Designing a nanobody against an ATP synthase delta/epsilon subunit domain

The target, a bacterial ATP synthase F1 delta/epsilon subunit N-terminal domain-containing protein, has this sequence: MFGNGKNDSKVESFQLKILSPDKKYFDGEAISVSATNQHGPFDVLAEHTNFFSLLSSGVMVVKTSGGDLPIPMKTGIIKVANHQVIAFVNI

The binder, a nanobody (VHH) of 116 residues, starts as: QVQLVESGGGLVQPGGRLRLSCAASGFTSNDYIIQWYRQSPGTERELVAAIAIDDGLSDYGDSVKGRFTISRDNAKTTVYLEMNSLKPEDTATYYCSAFYEEKEYWGRGTQVTVSS

In silico complex, binder last:
């Protein structure tokens, strides 16, 4: 139903996995994830469009309701599709 | 069991081209990503290209962008790396790798040598 709703303050989240060959670094709900690619830093938020990218070395930052989680990495890829975000990284 | 088998490597002159193949078997769905890595002796592995099998989204490392093309043929369960304008710095062992069901799989590699 359309009308003057009071839902403009809600924080949306999405399912995120960050994996390496031997470890899960994150598996849960995230508000955002920040990373770097060849074009520079970028953020993934809820309601994001499909996206696939190799990652530059740096620190991924996962923002959660409980705080920020920094994950240093050397190489990796990120795929954003179908309401899921998954990253495969090497530390 | 998941298996990845690379082929198509060889010796080529600078400016030449090669097409690498990664034959993939043992996957029960298209929910996986194929990656090409390369490594020269004494260096760390470099991720040069990746493709998501389910939708064909792909990306490239800066060192090969514009020269290499990754593609898939899901009917043959094979991923290709077409390498053009090859340079001596492209000399390496090339490995096909997959992330599938939270595990990583590797082929044995194929040698590419770019030399006069």

The site is mostly strand. Target residues F52, L54, I77 and F88 offer a hydrophobic surface, with K79 beside it and the turn at P21 and D22 along one edge. Numbering is sequential along each chain and follows no antibody scheme. Every structure and binding outcome here is a prediction, with no measured affinity behind it. Each candidate is compared with the baseline, the best design so far.

1. What follows from D to E at position 55? In the starting design, this CDR2 aspartate forms a salt bridge with target K79. Result: computed binding goes up, and the candidate becomes the baseline. E55 keeps the bridge and also rests against target K79 and A81, probably thanks to its extra methylene. Binder D31 gains a bridge to K79, while binder D54 loses one.

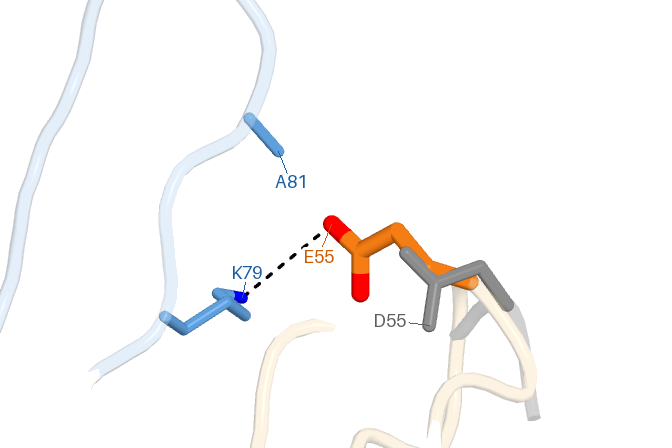
D to E at position 55 near target K79 and A81, with the old side chain gray, the new one orange and target residues blue. Here and below, any dashes link polar atoms that lie close in one sampled model; the text follows the consensus of the predictions, so the two can differ.

2. How does D to S at position 59 fare? Binder D59, in CDR2, lies against target S53 and L54 and hydrogen bonds to the L54 backbone. Result: the candidate scores below the baseline. Serine keeps the hydrogen bond, but its packing shifts from target L54 to F52. The bond alone seems insufficient, so aspartate's shape or charge may matter too.

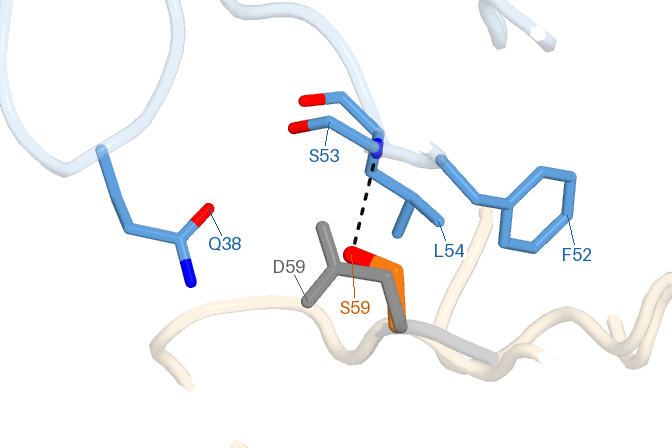
D to S at position 59, with target F52, S53 and L54.

3. And D to F at position 59, which puts a ring where the carboxylate meets the target L54 backbone? Result: the mutation is predicted to be severely damaging, and no reliable binding arrangement emerges. Phenylalanine's side chain cannot make that hydrogen bond and may be too bulky, though there are no dependable contacts to confirm this.

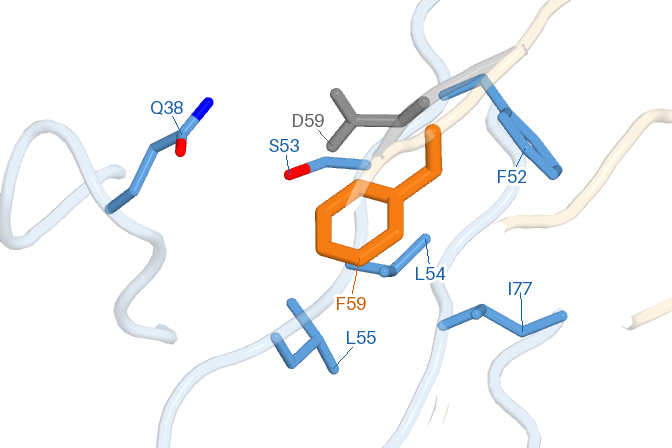
D to F at position 59, laid onto the baseline pose, with target F52, S53 and L54.

4. What comes of combining A to G at position 50, F to D at position 99 and E to T at position 102? Binder A50 touches target F52. In CDR3, F99 touches target F88, while E102 meets target L19, bridges to K17 and K24, and sits near the like-charged D27. Result: the set is predicted to be tolerated, and the baseline stays. G50 only grazes the target, D99 still touches F88, and T102 makes a backbone-to-backbone hydrogen bond with target D22. Gains and losses may cancel.

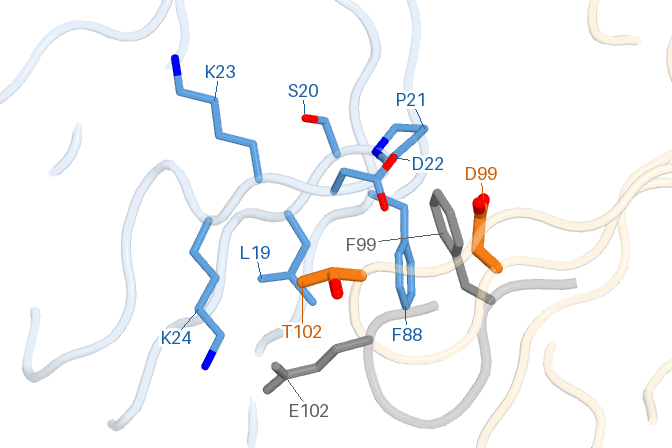
E to T at position 102 and F to D at position 99, with target D22, K24 and F88.

5. What does E to I at position 102 do alone, replacing the partner of target K17 and K24 with a hydrocarbon? Result: the candidate scores level with the baseline and is not kept. I102 merely brushes the target from S20 to K24. The lost salt bridges seem worth little overall, perhaps because they are exposed to water and offset by repulsion from target D27.

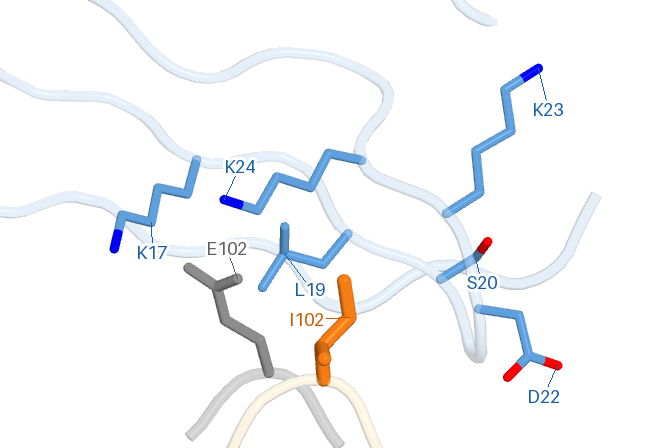
E to I at position 102, with target K17, L19, D22 and K24.

6. Where does A to P at position 52 lead? This CDR2 alanine rests on target F52. Result: computed binding goes down. Proline touches target F52 and K79, but binder E55 loses its salt bridge to K79 and its contact with A81, and binder D54 bridges to the lysine instead. The rigid ring may reshape the loop unfavorably.

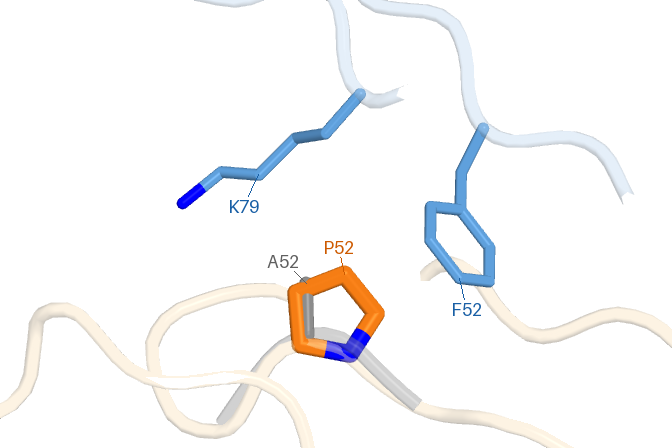
A to P at position 52, with target F52 and K79.

7. What happens with D to E at position 31, A to F at position 50 and E to F at position 55? Binder D31, in CDR1, and E55 both pair with target K79, and A50 contacts target F52. Result: the candidate scores far below the baseline, and its placement on the target is uncertain. Crowding at position 50 and loss of the acid at 55 are plausible causes, but neither is tested separately.

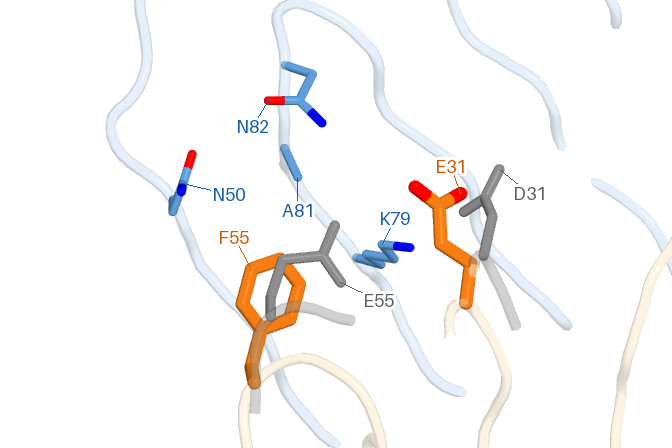
E to F at position 55 and D to E at position 31, with target K79, A81 and N82.

8. How does the complex respond to E to Q at position 55, F to Y at position 99 and E to P at position 102? The old residues engage target K79 and A81, target F88, and target K17, L19 and K24, respectively. Result: the combination is predicted to destabilize the complex greatly. Q55 only skims the K79 region, Y99 meets target L19, I86 and F88, and P102 has no lasting contact. The lost charge at 55, the added hydroxyl or the stiffer CDR3 could each contribute.

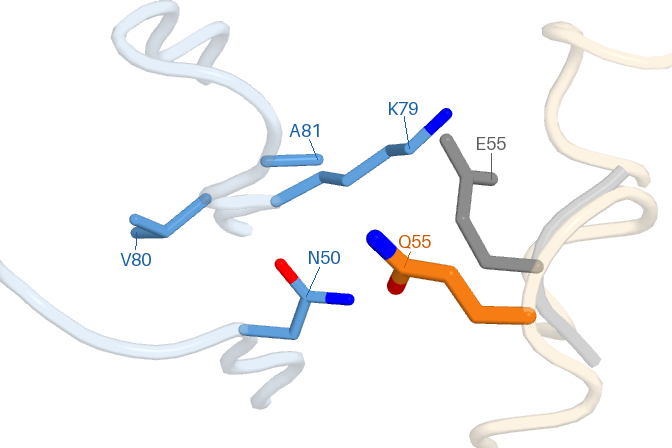
E to Q at position 55, with target N50, K79 and A81.

9. What about I to V at position 33, D to N at position 59 and E to I at position 104? Binder I33, in CDR1, spans target F52, I77, K79 and F88. D59 bonds to the target L54 backbone, and E104, in CDR3, touches target P21. Result: computed binding goes down sharply. V33 no longer reaches K79 or F88, and N59 bonds to the target F52 backbone instead. I104 adds contacts with target F88 and I91, so the first two mutations are the likelier, though unproven, causes.

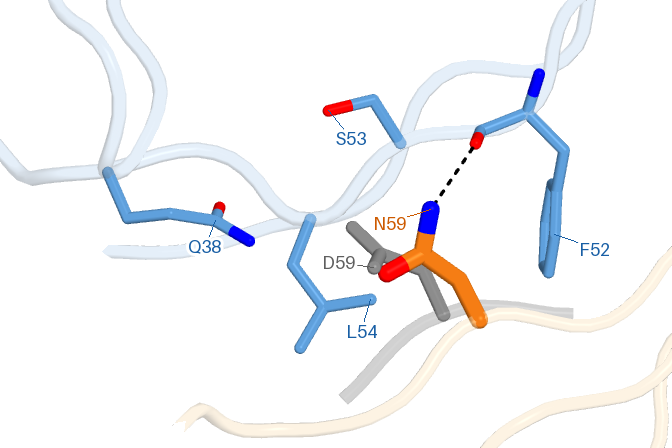
D to N at position 59, with target F52, S53 and L54.

10. What is the effect of I to D at position 33, A to I at position 52 and F to W at position 99? Binder I33 covers the hydrophobic patch, A52 touches target F52, and F99 touches target F88. Result: together they are predicted to be highly damaging. D33 bridges to target K79 but abandons F52, I77 and F88, and binder E55 loses its hold on K79 and A81. I52 and W99 still touch the target. A charge probably substitutes poorly for hydrophobic cover, although the added bulk may share the blame.

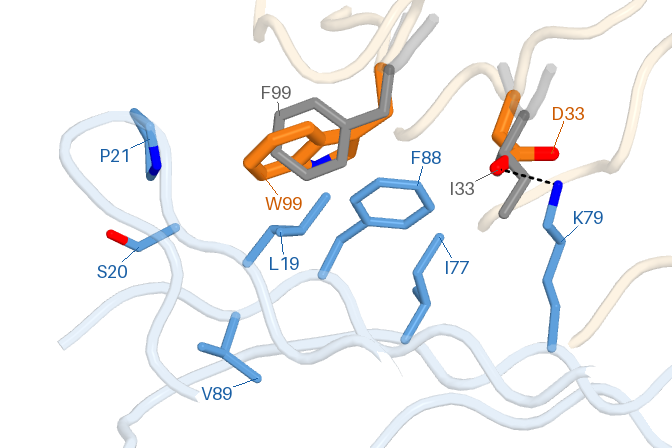
I to D at position 33 and F to W at position 99, with target I77, K79 and F88.

11. What does E to Q at position 104 bring, swapping the acid beside target P21 for an amide? Result: the mutation is predicted to be advantageous, and it enters the baseline. Q104 now lies against target I91, as does binder framework residue Y37, and binder L47 reaches target T75. I91 ends the target sequence shown, so removing a negative charge may ease the approach to its terminal carboxylate.

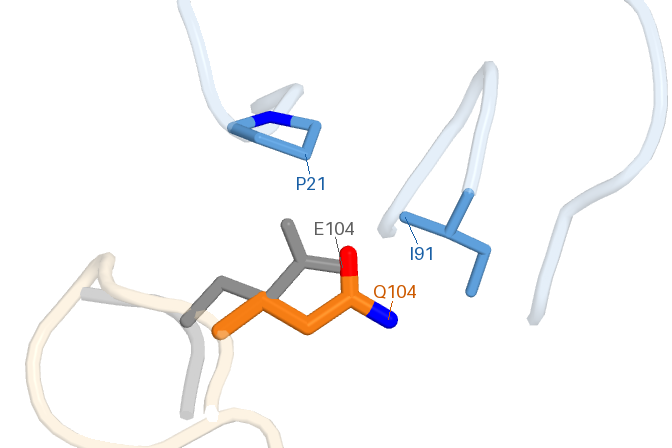
E to Q at position 104, with target P21 and I91.

12. How about S to A at position 58, a CDR2 residue that only grazes target F52? Result: computed binding is essentially unchanged, and the baseline stands. Alanine makes the same faint contact, suggesting that the hydroxyl contributes little.

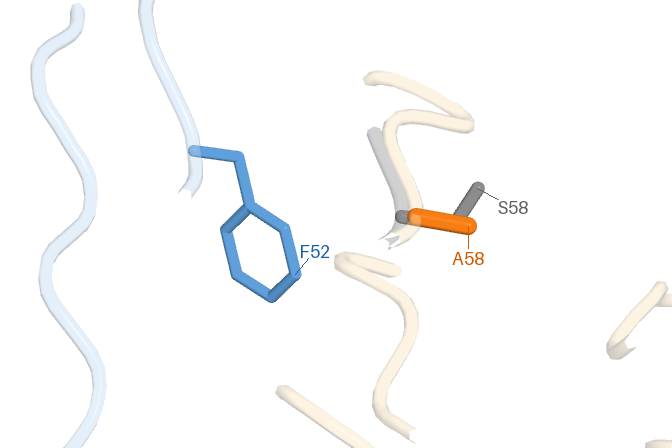
S to A at position 58, with target F52.

13. What follows from L to K at position 57, where the binder's leucine leans on target F52? Result: the mutation is predicted to be tolerated, but it is not carried forward. K57 touches target N50 and F52, its long aliphatic stem presumably standing in for leucine. Binder E55 gives up target K79 and A81 and hydrogen bonds to N50, while binder D54 takes over the salt bridge. Candidate 6 shows a similar handover, so that alone cannot explain its decline.

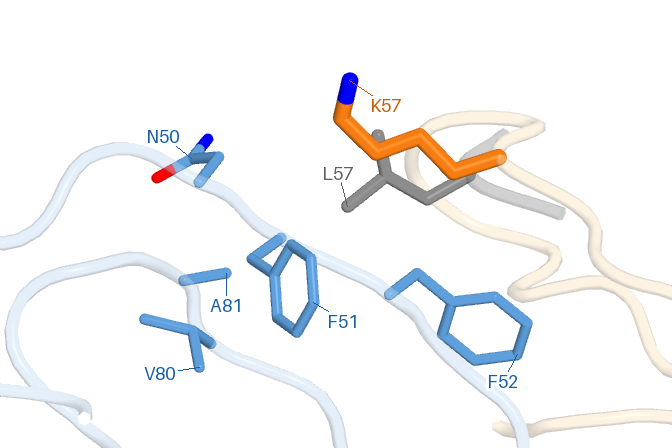
L to K at position 57, with target N50 and F52.

14. What comes of D to E at position 31, F to V at position 99 and E to I at position 102? In the baseline, binder D31 bridges to target K79, F99 touches target L19 and F88, and E102 touches L19 and bridges to target K24. Result: the set is predicted to stabilize the complex, and all three mutations join the baseline. E31 has no persistent contact, and V99 meets target F88 and I91. I102 lies against target L19 and D22, with a backbone-to-backbone hydrogen bond to D22, and binder K103 gains a salt bridge to that aspartate. CDR3 may be settling more closely, but no mutation can claim the credit; isoleucine at 102 alone was neutral on an earlier baseline.

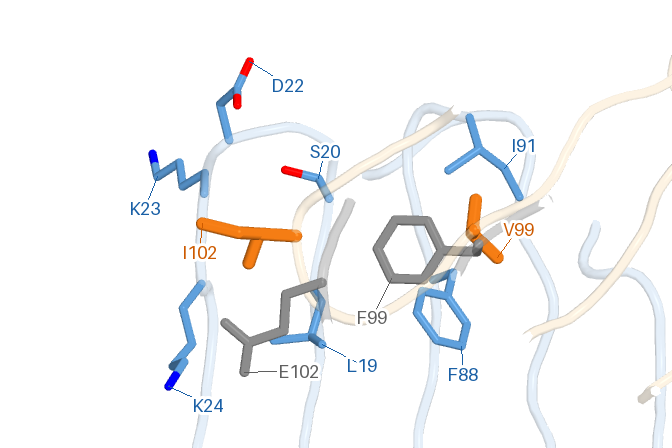
E to I at position 102 and F to V at position 99, with target L19, D22, F88 and I91.

15. What happens with V to I at position 99, Y to N at position 100 and E to D at position 101? Binder V99 contacts target F88 and I91, while Y100 brushes F88 and E101 brushes L19 and F88. Result: the candidate scores about even with the baseline, which stays. I99 keeps F88 but loses I91, N100 makes no steady contact, and D101 remains marginal. Binder Y37 loses a hydrogen bond to the target I91 backbone, at no evident net cost.

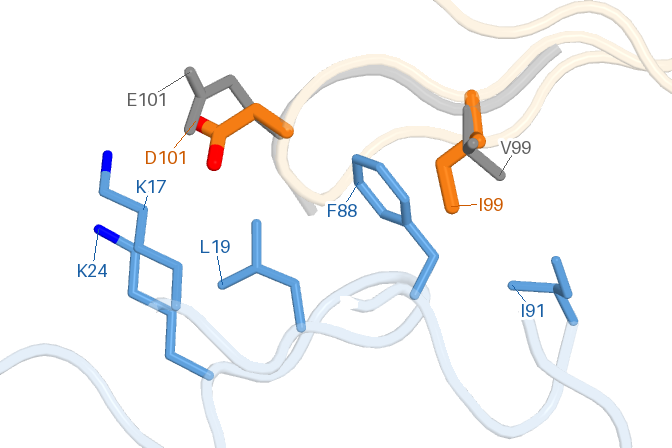
V to I at position 99 and E to D at position 101, with target L19, F88 and I91.

16. How does CDR2 take A to Y at position 52, L to I at position 57 and D to T at position 59? All three old residues touch target F52; L57 also meets target N50, and D59 bonds to the target L54 backbone. Result: computed binding goes down steeply, with no trustworthy pose to inspect. Positions 52 and 59 are both sensitive when changed alone, making them reasonable suspects.

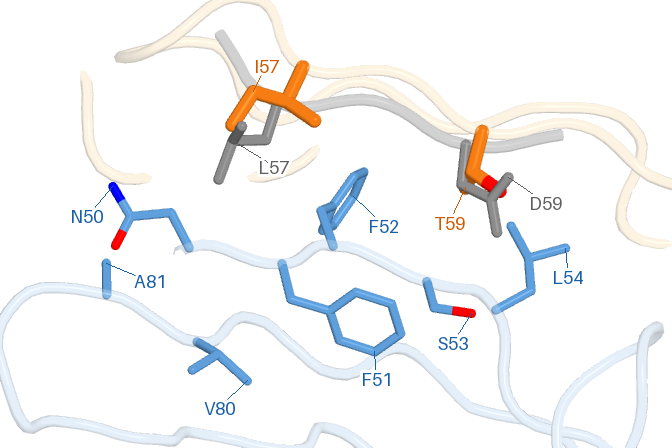
D to T at position 59 and L to I at position 57, with target N50, F52 and L54.

17. What does V to Y at position 99 do, placing a phenol where valine meets target F88 and I91? Result: it is predicted to destabilize the complex strongly. Y99 touches target P21, I77 and F88 and hydrogen bonds to N90, but binder Y37 loses target I91 and binder L47 loses target T75. The long side chain probably props the framework away. Phenylalanine was accommodated earlier, so the ring alone may not be the problem.

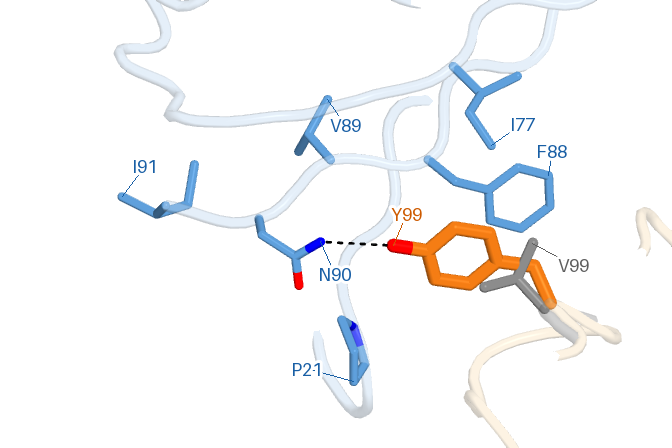
V to Y at position 99, with target F88, N90 and I91.

18. And D to G at position 59, removing the side chain that lies along target F52, S53 and L54? Result: the candidate scores below the baseline. Glycine only skims F52 and L54, and the hydrogen bond to the L54 backbone disappears. A new bond from binder K65 to target H39 apparently cannot compensate.

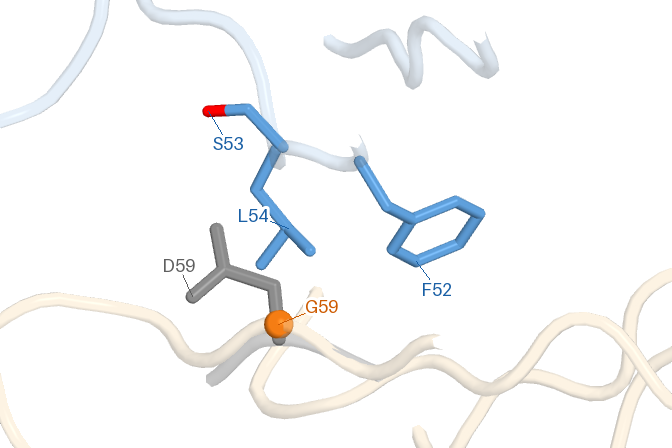
D to G at position 59, with target F52, S53 and L54.

The best design is candidate 14, which scores far above the start in predicted binding and has a confidently modelled interface. It carries D to E at positions 31 and 55, F to V at position 99, E to I at position 102 and E to Q at position 104.

Its sequence is: QVQLVESGGGLVQPGGRLRLSCAASGFTSNEYIIQWYRQSPGTERELVAAIAIDEGLSDYGDSVKGRFTISRDNAKTTVYLEMNSLKPEDTATYYCSAVYEIKQYWGRGTQVTVSS

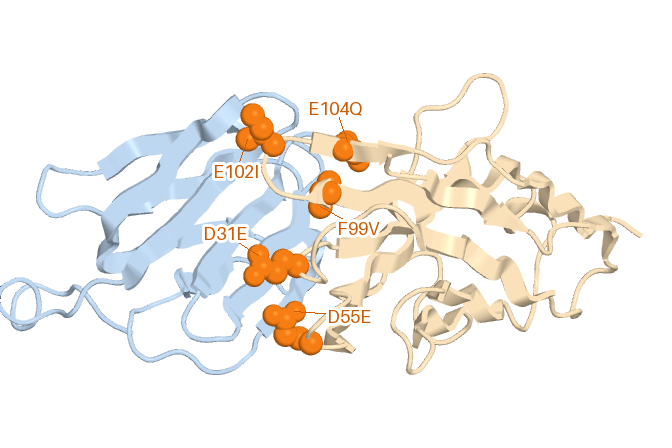
The final complex, with the target pale blue, the binder pale orange and the side chains that differ from the start as orange spheres.

What, then, does this target want? The predictions favor hydrophobic cover over target F52, L54, I77 and F88, supplied by binder I33 and L47 alongside the small A50 and A52. They favor aspartate at binder position 59, bonded to the target L54 backbone, and an acid within reach of target K79, with glutamate preferred to aspartate at binder position 55.

In CDR3, the predictions favor neutral glutamine over glutamate at position 104, which lies with binder Y37 against target I91. They also favor the combination that includes compact V99 and an I102 whose backbone pairs with target D22, next to the salt bridge from binder K103. Binder positions 57, 58, 100 and 101 appear more forgiving.

The predictions argue against replacing D59, or introducing proline at position 52 or tyrosine at position 99. Less certainly, because these mutations come only in groups, they discourage shrinking or charging I33 and adding bulk at positions 50 and 52.